Redesigning a nanobody against serine acetyltransferase

The target was serine acetyltransferase from Micrococcales: MLLSQDLAANLLGHPRSVSRTASTIMTARFASIALHRAASRLGRRFPLAASMLKQINQAATGADLAWQARIGPGAILFHPQGVVIGQTVTIGARCQIQQGVTIGGLGQAGAIVTPMPMIGSGVRIGAGARILGGVKIGDDANIGANAVVLIDVPPGRTAVGVPARIR

The starting nanobody, numbered sequentially rather than by an antibody scheme: QVQLVESGGGSVQAGGSLRLSCAASGYTISDTPIAWFRQAPGKGDERVAVIGGEDGATNYADSVKGRFTISQDNAKNTVYLQMNSLKPEDTALYYCASIKITGDGPIKVNWGQGTQVTVSS

Computed backbone of the complex, before any changes:
């Protein structure tokens, strides 16, 4: 189940206990993902209700997560405030995302719809990074804080800077 | 009033070359990254190449690496895409975009209207 893997990841390596589980469930980082999972499930049949739950999530945690976004299990939004994830974005398992990260499109040029980012598994995304357009971020890549990523990032590599370069 | 005007498209046979131009007005291209995109019939949009403003760093899609070269001429406020060894698969509407990055501020994107490239076999 997605939520059990999310909970395990959000224990941040501490042993599971009743008190640790209770404190983790109370965090904004876990709440942001849990509410997103609920909105995504609901949106398959009740898209208006999913949109309301997305708004509740944003009001409660500060994370602006489109309910259509596909986020793999074990996600950690360490500080969900200011995180923006656009619709049709795909993110693999076990990704770690800091505050203020934007993963989304470059907008629309007339009839042309720009593609959305596809992010692999195990990716670490530093605070304030912006991953924009139809870029592919490979498994286990690292994205530096405040990087503006407009290029593909190969697996295991690190992208930093404005505009970002592979290091 | 930022404007980007593409030119240099047209029809060419496979193996030929074309040079696209993206002329900017209303801002200085050395300050912002500029990217070329293309939209082919029946396919989604593809980012083809990007050039960073001040330092001129470049990146290319795998499909065009080694065949296309992006460059900038700051005196003419223009970015070029030199397309060599063209293939029918390169047939697309090519358009440029400027991507203004203002520290903590919003990313602002300005789009051109596009120029058609047709490569016949």
């Amino acid at each position: 189940m997605l939520l059990s893997q999310d909970l395990a990841a959000n224990l941040l390596g501490h042993p599971r206990s009743v008190s640790r589980t209770a404190s983790t469930i109370m965090t904004a980082r876990f709440a942001s993902i849990a509410l997103h999972r609920a909105a995504s499930r609901l949106g398959r049949r009740f898209p208006l209700a999913a949109s309301m739950l997305k708004q509740i999530n944003q009001a409660a945690t500060g994370a602006d997560l489109a309910w259509q976004a596909r986020i793999g299990p074990g996600a950690i939004l360490f500080h969900p405030q200011g995180v923006v994830i656009g619709q049709t974005v795909t993110i693999g398992a076990r990704c770690q995302i800091q505050q203020g990260v934007t993963i989304g499109g470059l907008g629309q040029a007339g009839a042309i719809v720009t593609p959305m980012p596809m992010i692999g598994s195990g990716v670490r995304i530093g605070a304030g990074a912006r991953i924009l357009g139809g870029v592919k971020i490979g498994d286990d890549a690292n994205i530096g804080a405040n990087a503006v990523v407009l290029i593909d990032v190969p697996p295991g590599r690190t992208a930093v800077g404005v505009p970002a370069r592979i290091r | 009033q930022v404007q980007l005007v593409e030119s240099g498209g047209g029809s060419v046979q496979a193996g030929g070359s074309l040079r696209l131009s993206c002329a900017a007005s209303g801002y200085t291209i050395s300050d912002t990254p500029i990217a070329w995109f293309r939209q082919a019939p029946g396919k989604g949009d593809e980012r083809v190449a990007v050039i960073g403003g001040e330092d001129g760093a470049t990146n290319y899609a795998d499909s065009v690496k080694g065949r296309f070269t992006i460059s900038q001429d700051n005196a003419k406020n223009t970015v070029y895409l030199q397309m060599n060894s063209l293939k029918p698969e390169d047939t697309a509407l090519y358009y440029c975009a400027s991507i203004k990055i203002t520290g903590d501020g919003p990313i602002k994107v300005n789009w051109g209207q596009g120029t058609q490239v047709t490569v016949s076999s």

All structures were modelled, and whether a mutation helped, hurt or left binding alone was decided by calculation, not experiment.

The first trial put Ile101Leu and Gly103Thr into CDR3 of the starting nanobody, which served as the template. It had no reliable placement on the target, so neither old residue had known contacts. The pair was predicted to be tolerated, with no real gain. The variant was just as hard to place, and the template stayed.

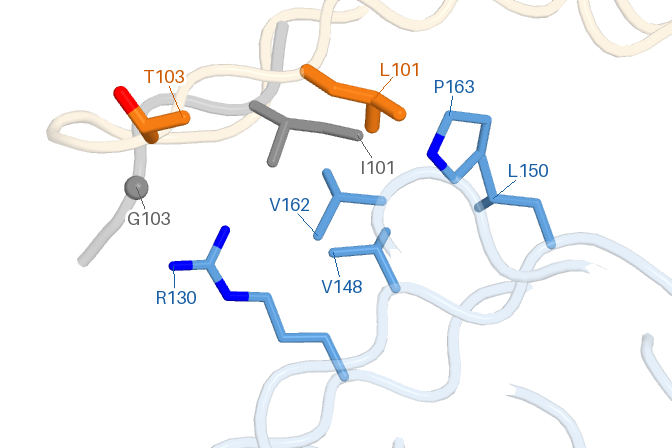
Ile101Leu and Gly103Thr with target Arg130, Val148, Leu150, Val162 and Pro163; old side chains are gray, new ones orange and target residues blue. These views use one predicted model apiece and draw its polar contacts as dashes; a bond that most other predictions lack is treated as absent in the text.

The second trial enlarged two CDR3 residues of the same template through Ile99Trp and Ile101Trp. Predicted affinity was lower, and both were dropped. Two bulky indole rings may be hard to accommodate in one loop, but there was no trustworthy pose to check this against.

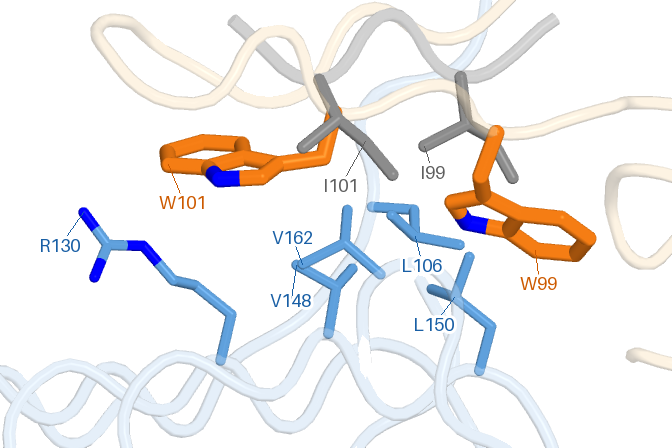
Ile99Trp and Ile101Trp with target Leu106, Arg130, Val148, Leu150 and Val162.

Next came Ile99Pro and Asp104Leu, again at CDR3 positions without assignable contacts. The calculation disfavored them, leaving the template unchanged. The model still found no settled position, so contacts could not explain the result.

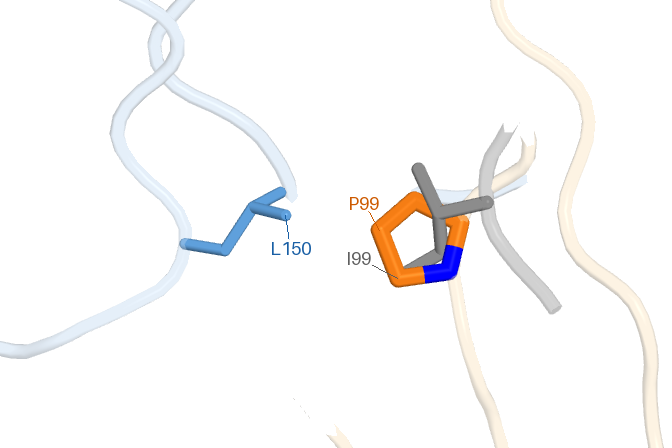
Ile99Pro with target Leu150.

The fourth trial paired Pro33Ser in CDR1 with Asp104Ala in CDR3, neither old residue having a known partner. This variant was expected to be a stronger binder and became the template. It also had a credible pose, in which Ser33 grazed the target's Leu150 and Ala104 made no lasting contact. Removing the proline may have let CDR1 relax, although the two mutations were not separated.

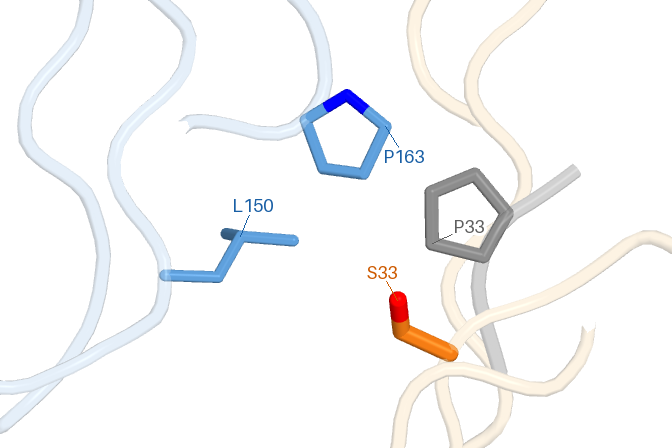
Pro33Ser with target Leu150 and Pro163.

Ile99Gly and Ile107Pro followed in CDR3. In the new template, Ile99 rested on the target's Leu106 and Leu150, and Ile107 on its Leu132. The mutations were predicted to be very damaging and were discarded. The nanobody no longer docked convincingly. Glycine offers no side chain to bury and proline restricts the backbone, so the loop probably lost both hydrophobic contact and shape.

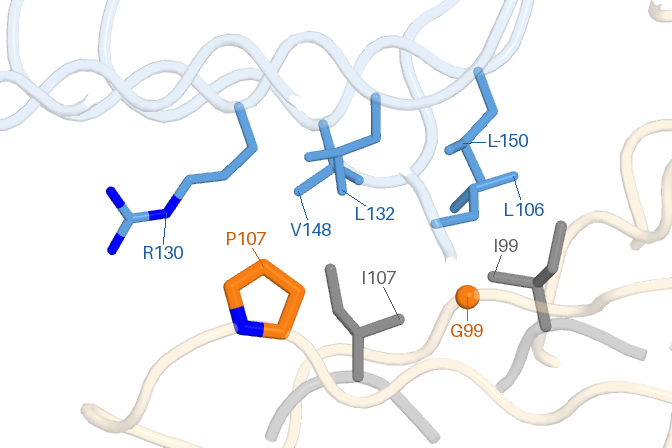
Ile99Gly and Ile107Pro with target Leu106, Arg130, Leu132, Val148 and Leu150.

The sixth trial combined Asp55Glu in CDR2 with Val109Tyr in CDR3. Asp55 formed a salt bridge with the target's Arg165, while Val109 lay against the target's Leu106. Predicted affinity was far lower, so the template stood. Again the pose became unreliable. Tyrosine may have been too large for the valine's space, or the longer acid may have suited CDR2 poorly.

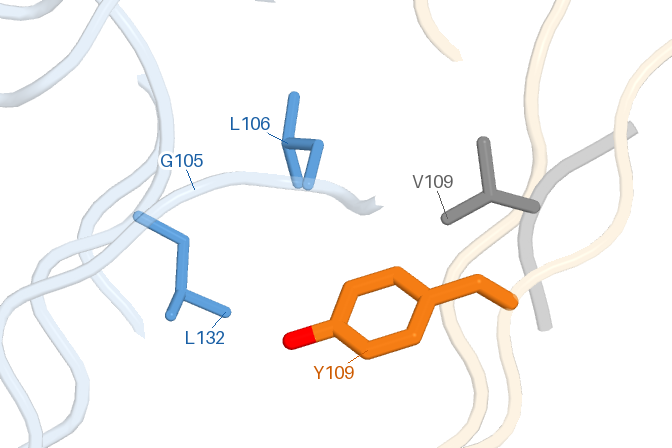
Val109Tyr with target Gly105, Leu106 and Leu132.

Gly52Leu and Ala57Ile then added bulk to CDR2, where Gly52 only brushed the target's Arg165 and Ala57 leaned on it. The pair was predicted to strengthen binding greatly and was carried forward. Leu52 reached the target's Leu150, Ile151 and Pro163, Ile57 stayed against Arg165, and the nanobody's framework Arg47 gained a hydrogen bond to the backbone of Leu150. The larger side chains probably filled empty space over nonpolar surface, which includes the carbon stem of an arginine.

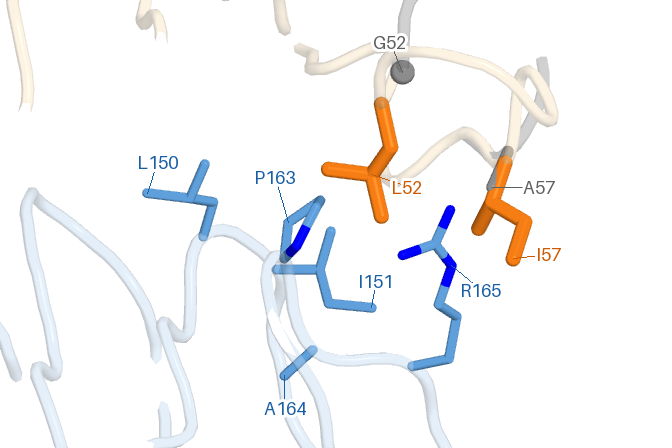
Gly52Leu and Ala57Ile with target Leu150, Ile151, Pro163, Ala164 and Arg165.

The eighth trial stayed in CDR2 with Gly53Asn and Asp55Gly. Gly53 had marginal contact with the target's Arg165, and Asp55 supplied the salt bridge to it. Predicted affinity was about the same, and the template was kept. Asn53 skimmed the target's Pro163, and Gly55 hardly reached Arg165. The salt bridge therefore seemed dispensable, at least alongside Asn53, perhaps because exposed charges interact nearly as well with water.

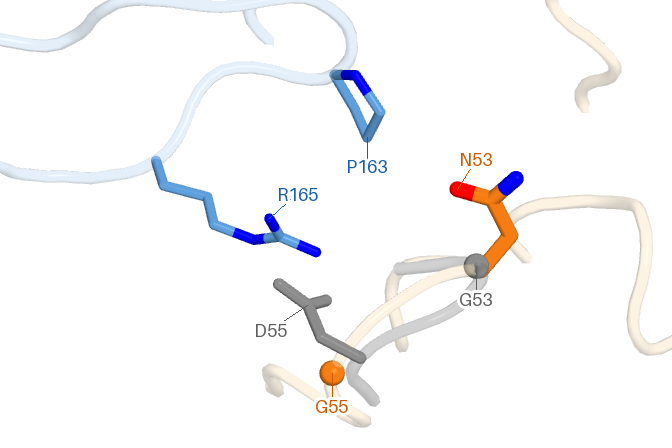
Gly53Asn and Asp55Gly with target Pro163 and Arg165.

Asp55Glu and Ile99Pro were next tried together, altering the partner of the target's Arg165 and the CDR3 residue covering its Leu106 and Leu150. The variant was expected to be a much weaker binder and was set aside. Glu55 kept the salt bridge, but Pro99 touched only Leu150, and the nanobody's Leu52 lost contact with that leucine. Poorer hydrophobic packing was a plausible cause, though the glutamate could not be cleared, having also appeared in the sixth trial.

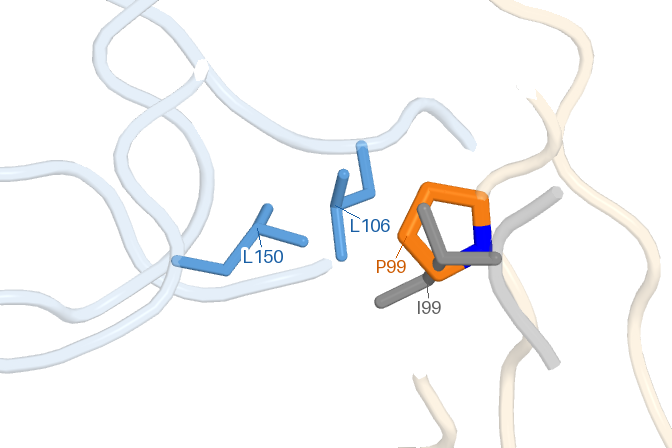
Ile99Pro with target Leu106 and Leu150.

The tenth trial introduced Gly53Pro in CDR2 and Pro106Gly in CDR3. Gly53 sat at the fringe of the target's Arg165, and the nanobody's Pro106 had no consistent partner. The calculation favored this pair, which gave the new template. Pro53 settled against the target's Pro163, and its backbone hydrogen bonded to Arg165. Gly106 stayed clear of the target, while the nanobody's Ile107 gained contact with target Arg130 and its Leu52 lost contact with target Leu150. Proline may have held CDR2 in a useful shape, and glycine may have let CDR3 adjust.

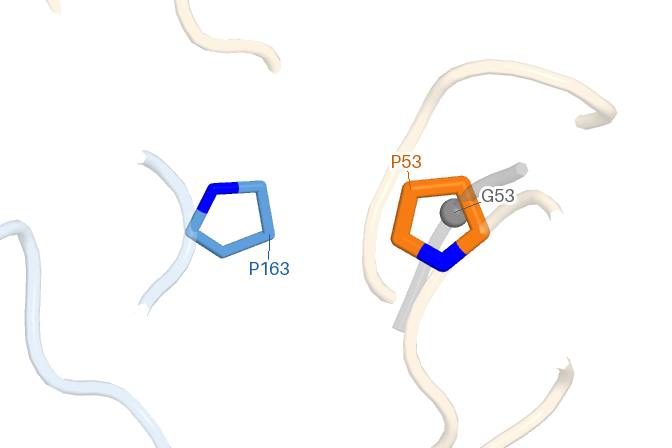
Gly53Pro with target Pro163.

Thr102Ser and Ala104Asp changed two CDR3 residues that made no persistent contact. They were predicted to be neutral and were not adopted. The replacements also stayed off the target. Since restoring Asp104 had no evident cost here, Pro33Ser looked the likelier source of the fourth trial's gain.

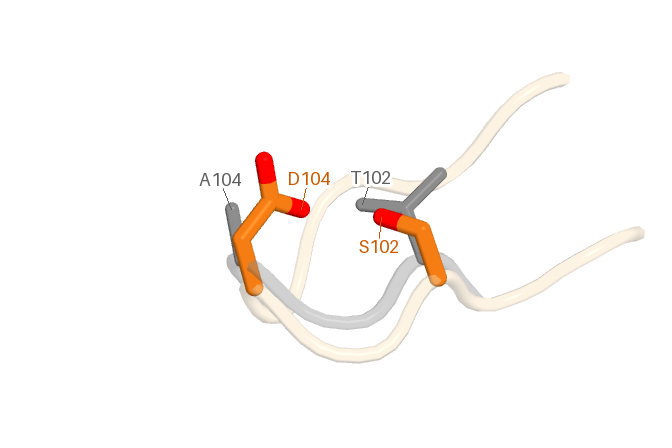
Thr102Ser and Ala104Asp, with no target residue near enough to draw.

The twelfth trial made Ser33Asn in CDR1 and Ile101Ala in CDR3. Ser33 lightly touched the target's Leu150 and Pro163, while Ile101 covered its Val148, Val162 and Pro163. These mutations were predicted to weaken binding and were left behind. Asn33 pressed closer to both of its neighbors, but Ala101 only grazed the valines. The nanobody's Asp62 gained a salt bridge to target Lys136, and its Ile107 reached target Leu132 and Val148. Those additions apparently could not offset uncovering a hydrophobic patch, or setting a polar amide against one.

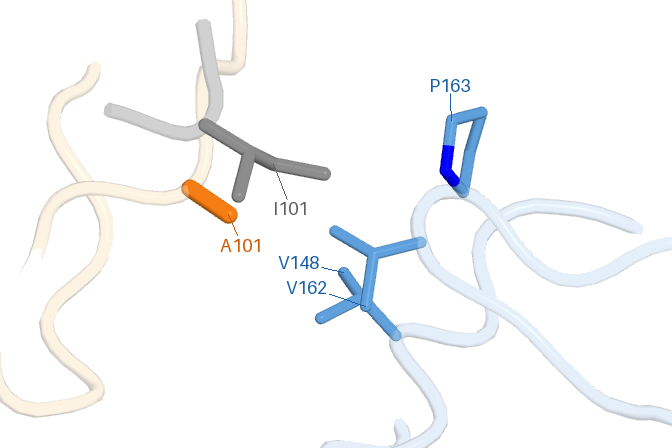
Ile101Ala with target Val148, Val162 and Pro163.

Asn59Leu in CDR2 came next, with Ile99Lys in CDR3. Asn59 lay against the target's Ile151 and Asp152 and hydrogen bonded to the latter's backbone; Ile99 sat on the target's Leu106 and Leu150. Predicted affinity fell steeply, and the template remained. No dependable pose survived. A leucine side chain cannot hydrogen bond, and lysine would bring a charge between two leucines, so either could have been responsible.

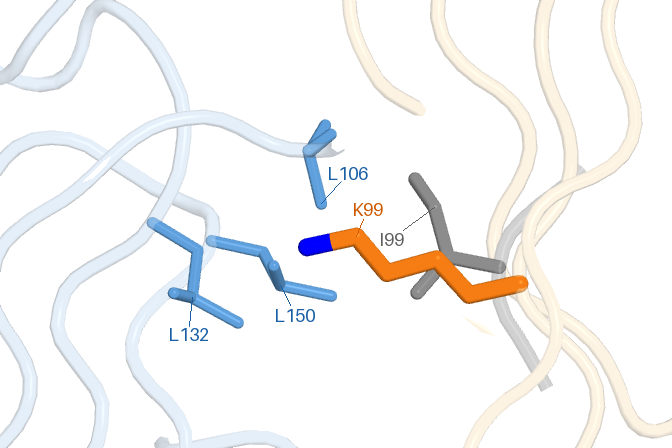
Ile99Lys, overlaid on the template's pose, with target Leu106, Leu132 and Leu150.

The fourteenth trial joined Ser33Thr in CDR1 to Leu52Lys in CDR2. Ser33 was at the edge of the target's Leu150 and Pro163, and Leu52 nestled against its Ile151, Pro163 and Arg165. The calculation strongly disfavored the variant, which was not kept. Thr33 met Leu150 more fully, and the nanobody's Arg47 reached target Val135. Lys52 retained Pro163 and hydrogen bonded to the backbone of target Ala164, but gave up Ile151 and Arg165, while Pro53 lost its hydrogen bond. A positive charge probably fitted badly on nonpolar surface beside an arginine, though threonine may have contributed.

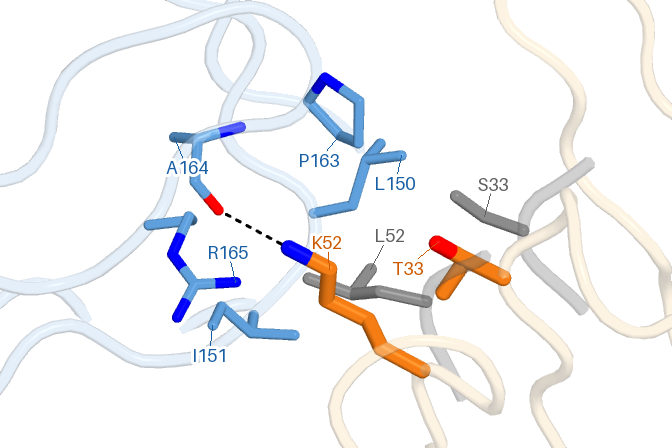
Leu52Lys and Ser33Thr with target Leu150, Ile151, Pro163, Ala164 and Arg165.

Glu54Asp in CDR2 was then combined with Ala104Asp in CDR3, at positions that did not regularly touch the target. The pair was predicted to be tolerated without improving on the template, which stayed. Neither aspartate found a partner, as would be expected of side chains facing solvent.

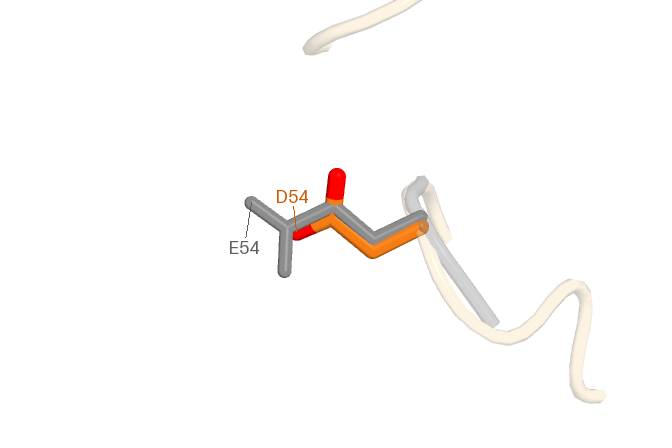
Glu54Asp, with no target residue within drawing range.

The sixteenth trial made Asp55Ile in CDR2 and Ile107Leu in CDR3. Asp55 paired with the target's Arg165, and Ile107 rested on its Arg130. The outcome was a far weaker predicted binder, and neither mutation was retained. Ile55 lay against Arg165 without a salt bridge, the nanobody's Leu52 and Pro53 lost their hold on that arginine, and Leu107 shifted to the target's Leu132. Because glycine had been tolerated at position 55, lost charge alone seemed an insufficient explanation. Aspartate and glycine suit tight turns better than isoleucine or glutamate, so loop shape may have mattered, as may the change at 107.

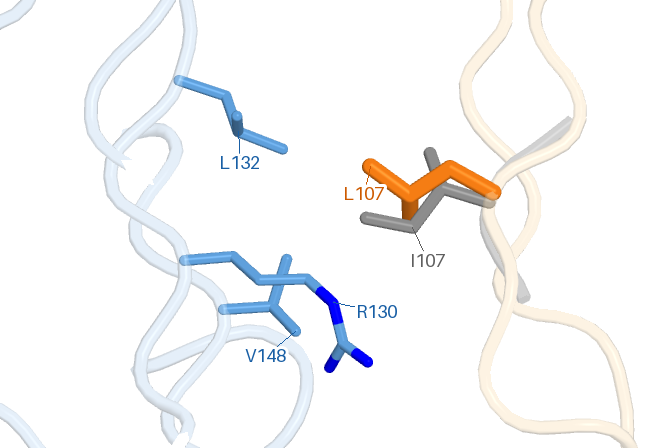
Ile107Leu with target Arg130, Leu132 and Val148.

The best design was the one from the tenth trial, carrying Pro33Ser, Gly52Leu, Gly53Pro, Ala57Ile, Asp104Ala and Pro106Gly. It had a confidently modelled interface and was expected to bind far more strongly than the starting nanobody.

Its sequence: QVQLVESGGGSVQAGGSLRLSCAASGYTISDTSIAWFRQAPGKGDERVAVILPEDGITNYADSVKGRFTISQDNAKNTVYLQMNSLKPEDTALYYCASIKITGAGGIKVNWGQGTQVTVSS

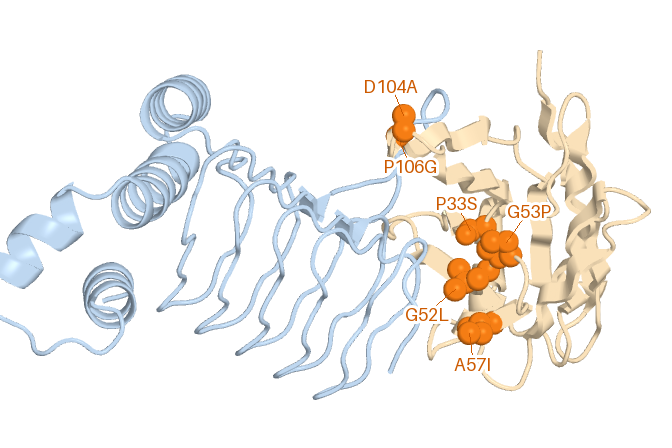
The final complex, with the target pale blue, the nanobody pale orange and side chains that differ from the start as orange spheres.

For this target, the predictions favor broad hydrophobic coverage with a few well-placed polar contacts. In CDR3, Ile99 and Val109 covered the target's Leu106, with Ile99 also on Leu150, Ile101 on Val148, Val162 and Pro163, and Ile107 on Arg130. In CDR2, they favor nonpolar Leu52, Pro53 and Ile57 around the target's Ile151, Pro163 and Arg165, aspartate or possibly glycine at 55, and Asn59 hydrogen bonding to target Asp152. In CDR1, a small serine at 33 fared best.

The framework, never varied, also carried part of the modelled interface. Its Arg47 bonded to the target's Asp152 and Leu150 backbone, while Phe37, Asp45, Tyr95 and Trp111 lay along the target loop from Leu106 to Pro115.

With the caveat that mutations always came in pairs, the predictions argue against lysine at nanobody positions 52 or 99, any of the tested replacements for Ile99 or Ile107, alanine or tryptophan at 101, tyrosine at 109, leucine at 59, and glutamate or isoleucine at 55. Positions 54, 102 and 104 made no lasting contact and appeared to leave room for small polar changes.